# Fitting a minibinder to the helices of a mitochondrial translocase subunit

A helical surface that mixes oily side chains with charged ones poses two problems at once. A binder has to shield the leucines, methionines and aromatic rings from water, while leaving nearby acids and bases either solvated or suitably paired. The target here, a mitochondrial import inner membrane translocase subunit from Apicomplexa, presented such a surface.

Target sequence: MDSTADPVNVAVAELVGMADMLRRIRESCWTKCIAGVKDSRMDAGEQSCVDRCVNKFLDVHQMVGNRLQEASKNGQL

The starting design was a 73-residue minibinder with three helices: PSRAEVHNEVERRILRILREAGTSPEEKRAVSLAEEFLSLGGEFFEAVDRRDSRKVAEALRKLFGFLDEVDAA

Modelled complex:
């Protein structure tokens, strides 16, 4: 917990969080949009639903980018 | 900005930090896994930006396969 100012540990924690959010989006969003995403093409309804799921993951990316930028400005990185 | 550009910016910031990692085997493996995760994410967002449904499905399989493999180890 402490030593949280170590830049490498901060970056690793952010990556672990991104992977965890991606797994959650898969379970809560992705699988509900598409019953079997194998080799089949997505229809228009599935594509729209998937776009919403992708936007959720992109929000996580923007949050992570903001946190890394803020840490850099504060001299923690 | 496109979705790939947002991802690539985050990737660039993270990799810049990880280049300061030490040389222990644990740190090198963590950096290698991070690079692969970010690269797979980039392929996914590029496919999404191109609206290439086949590539999106392929990129997702690679990404979740990688995450599942990491979890199993």
């Amino acid at each position: 917990m402490d030593s949280t100012a170590d830049p490498v540990n901060v970056a690793v924690a952010e990556l672990v969080g991104m992977a965890d959010m991606l797994r959650r989006i898969r379970e809560s969003c992705w699988t509900k949009c598409i019953a079997g995403v194998k080799d089949s093409r997505m229809d228009a309804g599935e594509q729209s639903c998937v776009d919403r799921c992708v936007n959720k993951f992109l929000d996580v990316h923007q949050m992570v980018g903001n946190r890394l930028q803020e840490a850099s400005k504060n001299g923690q990185l | 900005p496109s979705r790939a550009e947002v991802h690539n910016e985050v990737e660039r910031r993270i990799l810049r930090i990880l280049r300061e990692a030490g040389t222990s085997p644990e740190e090198k493996r963590a950096v290698s896994l991070a690079e692969e995760f970010l690269s797979l994410g980039g392929e996914f967002f590029e496919a999404v930006d191109r609206r290439d449904s086949r590539k999106v499905a392929e990129a997702l399989r690679k990404l979740f396969g990688f995450l599942d493999e990491v979890d199993a180890a």

Each trial made one or two replacements in the working design, meaning the best binder so far. All structures were modeled and all binding outcomes predicted, with nothing measured. Residues belong to the binder unless identified as the target's.

## Around the target's methionines and V54

Trial 1 made the replacement V56L in helix 3, which seemed to help predicted binding. Valine had rested against target M42, whereas the longer leucine only grazed target M42 and V50. Those light contacts did not readily explain the gain. L56 entered the working design.

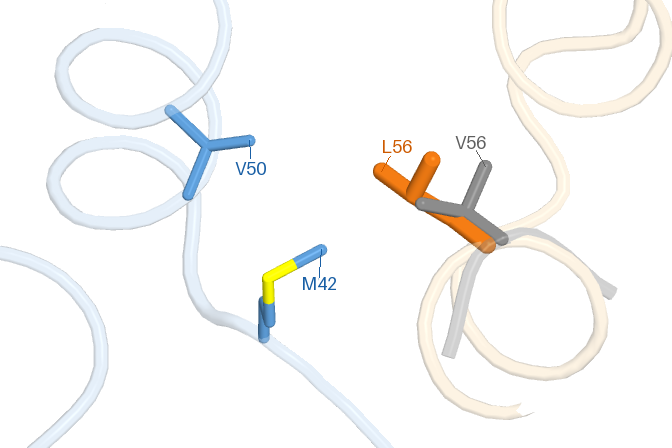
V56L beside target M42 and V50, with the old side chain in gray, the new one in orange and target residues in blue. The close-ups each come from a single predicted structure, whose polar contacts are dashed; only those that persist from model to model count as bonds in the text.

Trial 2 combined F45I in helix 2 with R54K in helix 3, and the binder's predicted hold loosened sharply. F45 had covered target V54, F57, L58 and H61, while R54 lay against target S40, near the like charge of target R41. The variant could not be placed reliably on the target. Losing the broad aromatic ring was a plausible cause, and lysine would have kept any charge repulsion, but the two effects could not be separated.

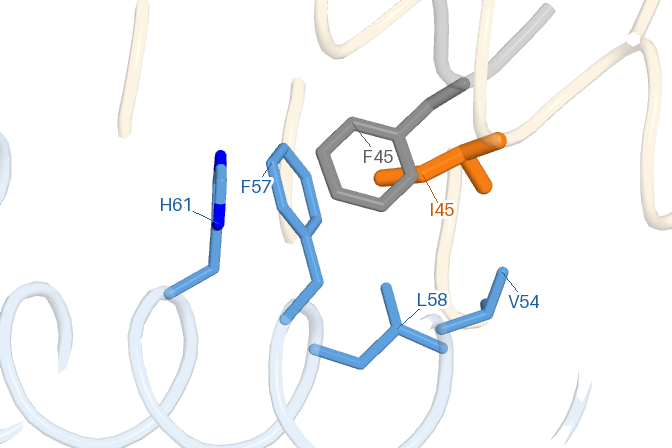
F45I with target V54, F57, L58 and H61.

Trial 3 paired R3G in helix 1 with G41L in helix 2. Set against the working design, this variant was predicted to bind more tightly. Glycine gave up the arginine's salt bridge to target D51, its hydrogen bond to target N55 and its packing against target V54 and L58. Leucine, however, reached target M18 and L22 from a position that had made no lasting contact.

The binder also shifted. I14 met target A11 and E14, and F37 met target L22, while V6 left target L58 and H7 left target H61. The new hydrophobic burial may have outweighed the losses, although this trial alone could not assign credit. Both replacements were kept.

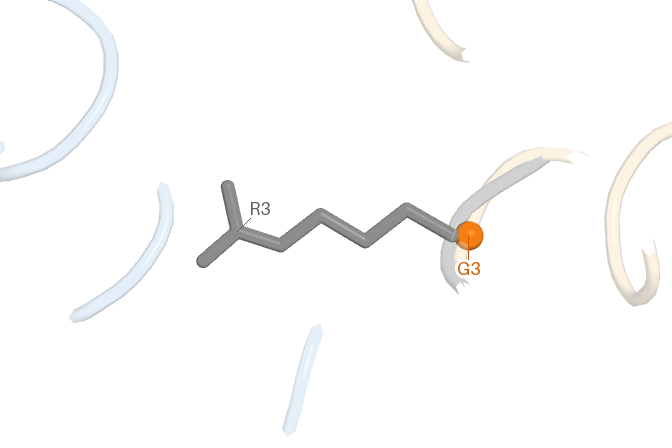
R3G with the old binder laid onto the new pose and no target residue near enough to draw.

## Helix 3 and the face around target W30

Trial 4 introduced S53F and D71W at opposite ends of helix 3, and the result was a large loss in computed binding. S53 had sat against target Q47 and D51, and D71 had brushed target R23. No dependable pose emerged for the variant. Bulky aromatics probably suited these polar surroundings poorly, though either could have been responsible.

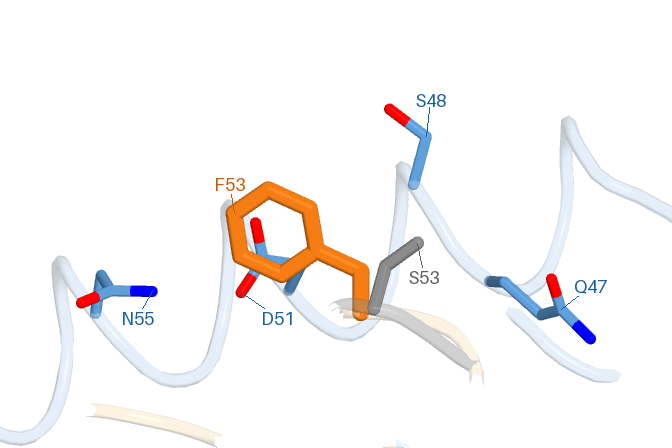
S53F laid onto the earlier design's pose, with target Q47, S48, D51 and N55.

In trial 5, F64S alone gave a much lower predicted affinity than the working design. The phenylalanine had lain against target L22, R26 and W30, where a ring can meet aliphatic carbon and another aromatic together. With serine, the model found no convincing binding arrangement. A small polar side chain presumably could not cover that surface.

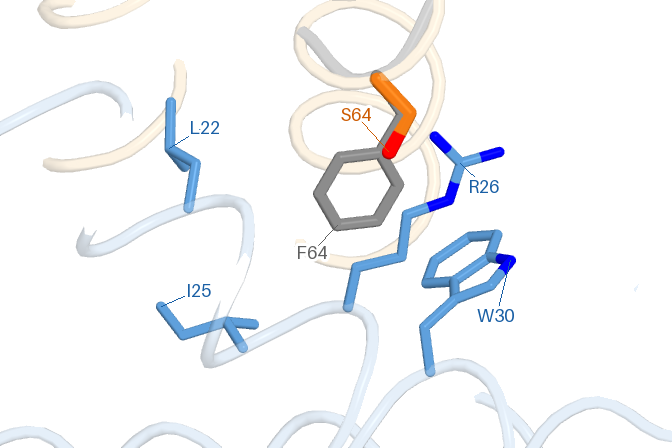
F64S laid onto the earlier design's pose, with target L22, I25, R26 and W30.

Trial 6 tried A34R in helix 2 together with F64Y, a pair that appeared to hurt predicted binding badly. A34 had just reached target L15, and F64 had occupied its site on target L22, R26 and W30. Again the complex was too uncertain to read. Either a long, charged side chain beside a leucine or a new hydroxyl on a packed ring could have been disruptive.

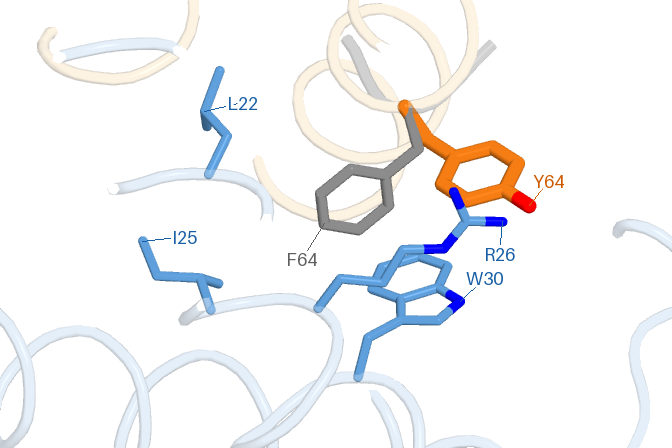
F64Y laid onto the earlier design's pose, among target L22, I25, R26 and W30.

## The edges of the interface

Trial 7 placed G3R and E20K at opposite ends of helix 1. With both present, the modeled grip on the target tightened. Where glycine had made no stable contact, the restored arginine lay along target L58, hydrogen-bonded to that residue's backbone and to target Q62, and formed a salt bridge with target D59. Its polar partners thus differed from those it had before the binder shifted.

Position 20 made no persistent contact as either glutamate or lysine, and I14 lost touch with target E14. The arginine's network offered the more visible explanation, but the charge reversal at position 20 might also have contributed. Both replacements joined the working design.

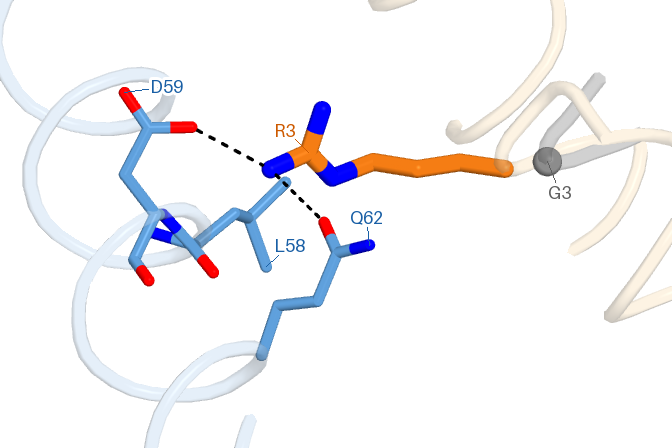
G3R with target L58, D59 and Q62.

Trial 8 combined I17F in helix 1 with A57Y in helix 3, and the variant was predicted to bind far more weakly than the working design. Isoleucine had touched target P7 and V8, but phenylalanine kept only the proline. Tyrosine extended alanine's contact with target M42 to target W30 and Q47, and L56 picked up target V50. Touching more residues evidently did not ensure a better fit, and the contacts left the cause unclear.

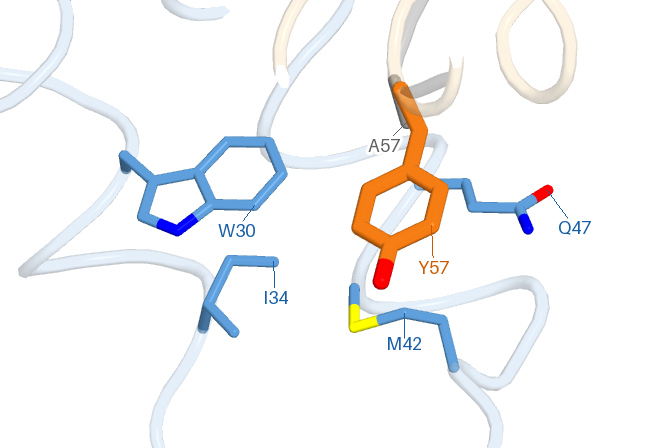
A57Y with target W30, I34, M42 and Q47.

For trial 9, D68E in helix 3, computed affinity was much lower. Both aspartate and glutamate formed a salt bridge with target R26, so the visible differences lay elsewhere. R3 lost its links to target D59 and Q62, and L38 left target M18, while H7 and I14 gained target H61 and L68, respectively. One extra methylene may have preserved the local bridge at the price of nudging the rest of the interface.

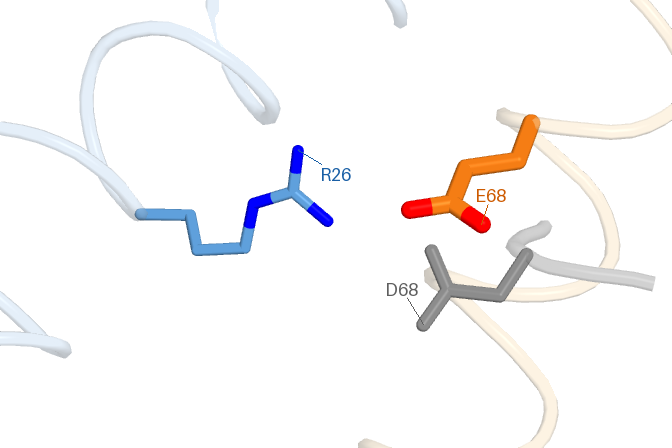
D68E with target R26.

Trial 10 examined I17V with L56H, and the prediction was a heavy loss relative to the working design. Valine retained the contacts with target P7 and V8. Histidine kept leucine's contacts with target D51 and V54 and added a hydrogen bond to the aspartate. Meanwhile, R3 lost target Q62, S53 lost target D51, and R61 lost target W30. The new bond may not have repaid those losses or the cost of partly burying a polar ring, though the smaller valine could also have mattered.

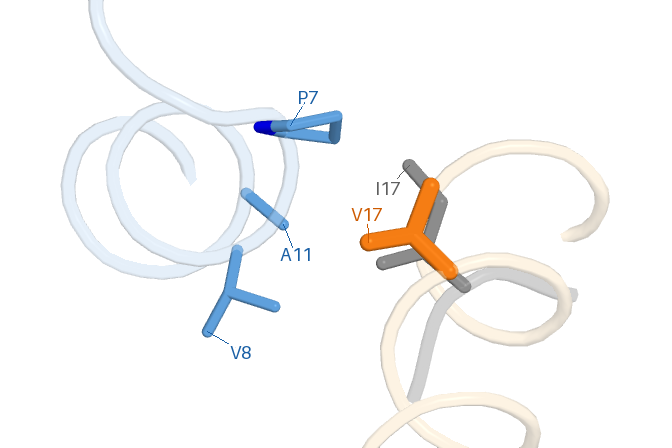
I17V with target P7, V8 and A11.

## Helix 2 against target L15, M18 and L22

Trial 11 reversed an earlier replacement with L41G, which seemed to damage predicted binding severely. The packing against target M18 and L22 vanished, and the binder shifted toward its original contacts. R3 traded target D59 and Q62 for target D51, V6 and H7 returned to target L58 and H61, and I14 left target A11. This single replacement isolated the value of L41, suggesting that it both covered a hydrophobic patch and set the binder's position.

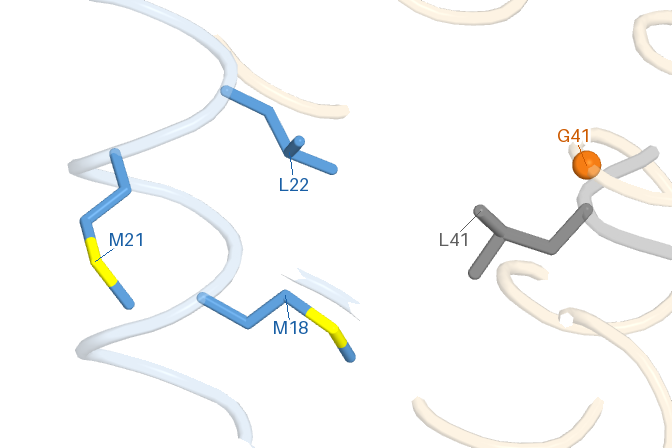
L41G with target M18, M21 and L22.

Trial 12 brought in L18I on helix 1 and F37W on helix 2, and the expected hold on the target slackened greatly. Position 18 exchanged packing against target A11 for a glancing contact with target L15. Tryptophan touched the same target residues as phenylalanine: L15, M18, A19 and L22. Yet the pose moved, separating R3 from target D59 and Q62 and I14 from target A11. The larger ring or the differently branched isoleucine may have changed how the helices seated.

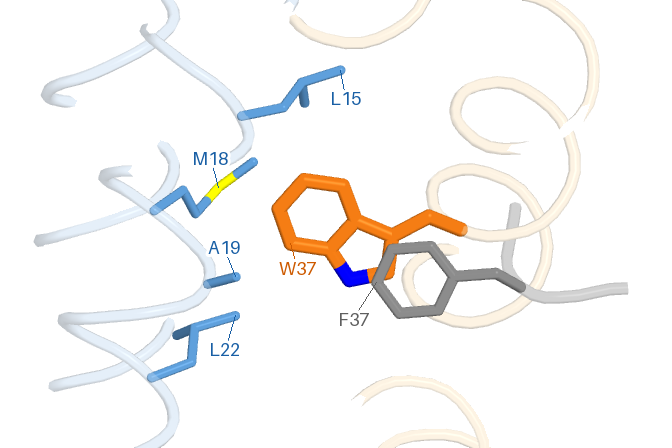
F37W with target L15, M18, A19 and L22.

## Along helices 1 and 3

Trial 13 paired R3E with L56A. Compared with the working design, the variant was modeled as a far weaker binder. Glutamate still leaned on target L58, but it lost arginine's hydrogen bonds and salt bridge and brought a negative charge to the neighborhood of target D59. Alanine no longer reached target D51 or V54, and L41 lost target L22. Both charge mismatch and reduced packing were plausible causes.

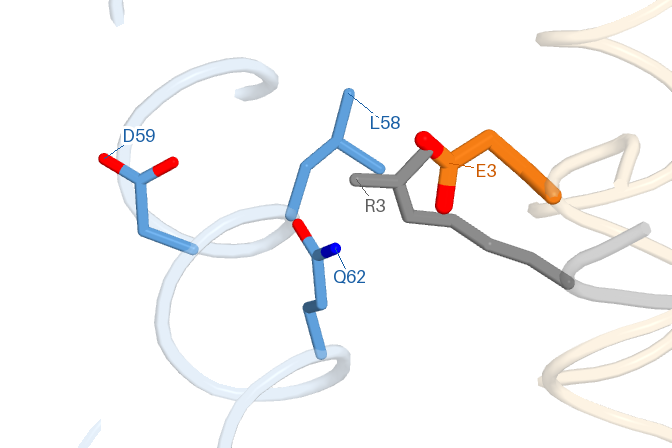
R3E with target L58, D59 and Q62.

Trial 14 tested F64Y by itself, and predicted affinity fell far below that of the working design. Phenylalanine's contacts with target L22, R26 and W30 gave way to a complex with no trustworthy pose. Tyrosine was therefore enough to cause a large loss without A34R. Taken with F64S, this suggested that the site needed a large nonpolar side chain and could not accommodate an added hydroxyl.

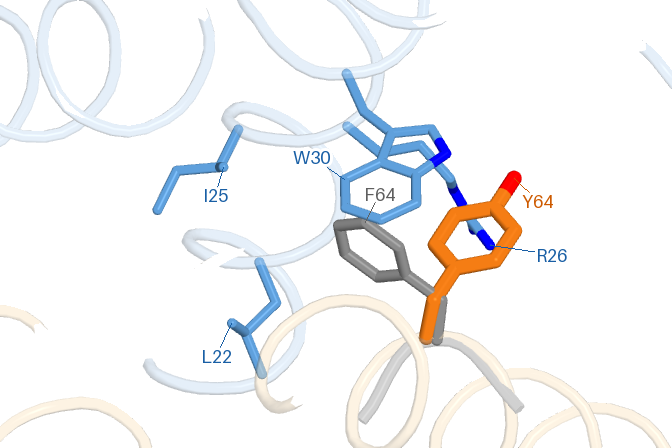
F64Y laid onto the earlier design's pose, beside target L22, I25, R26 and W30.

Trial 15 made I17L and A21L, one turn apart on helix 1, and the computed result was a steep loss of binding. L17 kept target P7 but exchanged target V8 for A11, while L21 settled against target V8, which alanine had only skimmed. Farther away, L38, S53 and R61 lost target M18, D51 and W30, respectively. Repacking this end may have disturbed distant contacts.

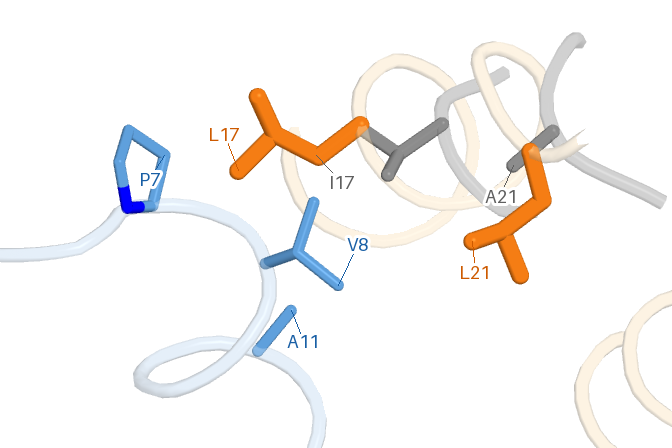
I17L and A21L with target P7, V8 and A11.

Trial 16 combined I14Y in helix 1 with L63A in helix 3, which appeared to harm predicted binding greatly. Tyrosine kept target A11 but touched target E14 in place of L15, and alanine retained only a trace of leucine's contact with target L22. L38 also lost target M18. New contacts from F44 to target I25 and from L56 to target V50 apparently could not make up for the thinner hydrophobic coverage.

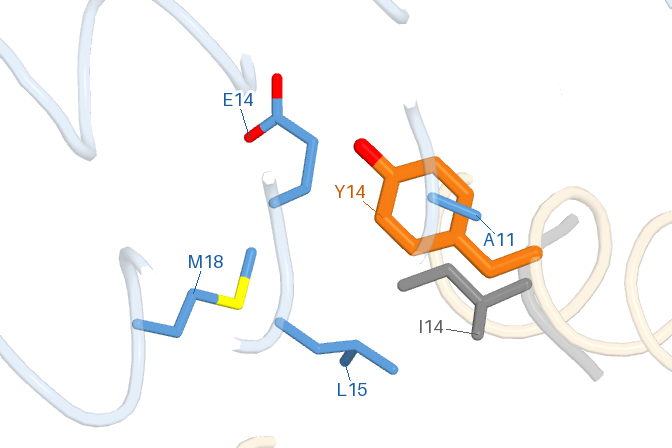
I14Y with target A11, E14, L15 and M18.

## The interface as a whole

The best design was the one from trial 7. It differed from the start by E20K, G41L and V56L, with R3 removed and then restored. It was predicted to bind far better than the starting design, and its interface was modeled with confidence.

Final sequence: PSRAEVHNEVERRILRILRKAGTSPEEKRAVSLAEEFLSLLGEFFEAVDRRDSRKLAEALRKLFGFLDEVDAA

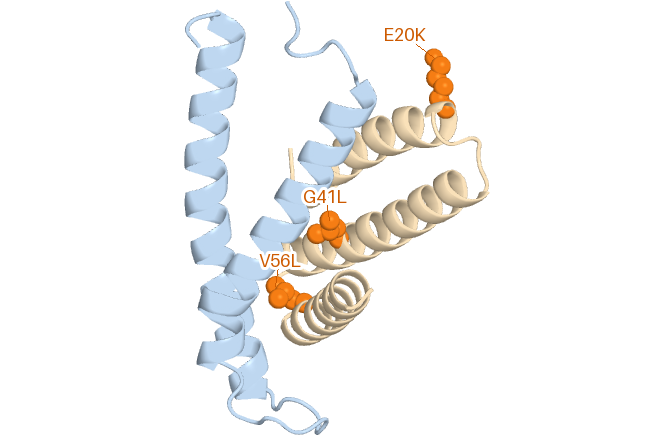
The final complex, with the target in pale blue, the binder in pale orange and side chains that differ from the start as orange spheres.

The predictions favored continuous nonpolar coverage of the target stripe formed by L15, M18, A19, L22 and W30. The clearest evidence supported leucine at binder position 41 and phenylalanine at 64. Around them, I14, F37, L38, L60, L63 and L67 completed the cover, while F44, V48 and the favored L56 met the patch at target V54 and L58.

At the edges, the preferred model paired complementary charges: R3 with target D59, R51 with target D51, D68 with target R26, and D71 with target R23. Length mattered too, since aspartate was strongly preferred to glutamate at position 68.

The predictions argued against removing the side chain at position 41 or putting serine or tyrosine at 64. Less certainly, because those replacements came in pairs, they disfavored adding bulky aromatics at the margins, trimming interface leucines to alanine and placing an acid at position 3. Overall, they favored closely fitted hydrophobic side chains in the center, with charged ones just long enough to reach their partners at the rim.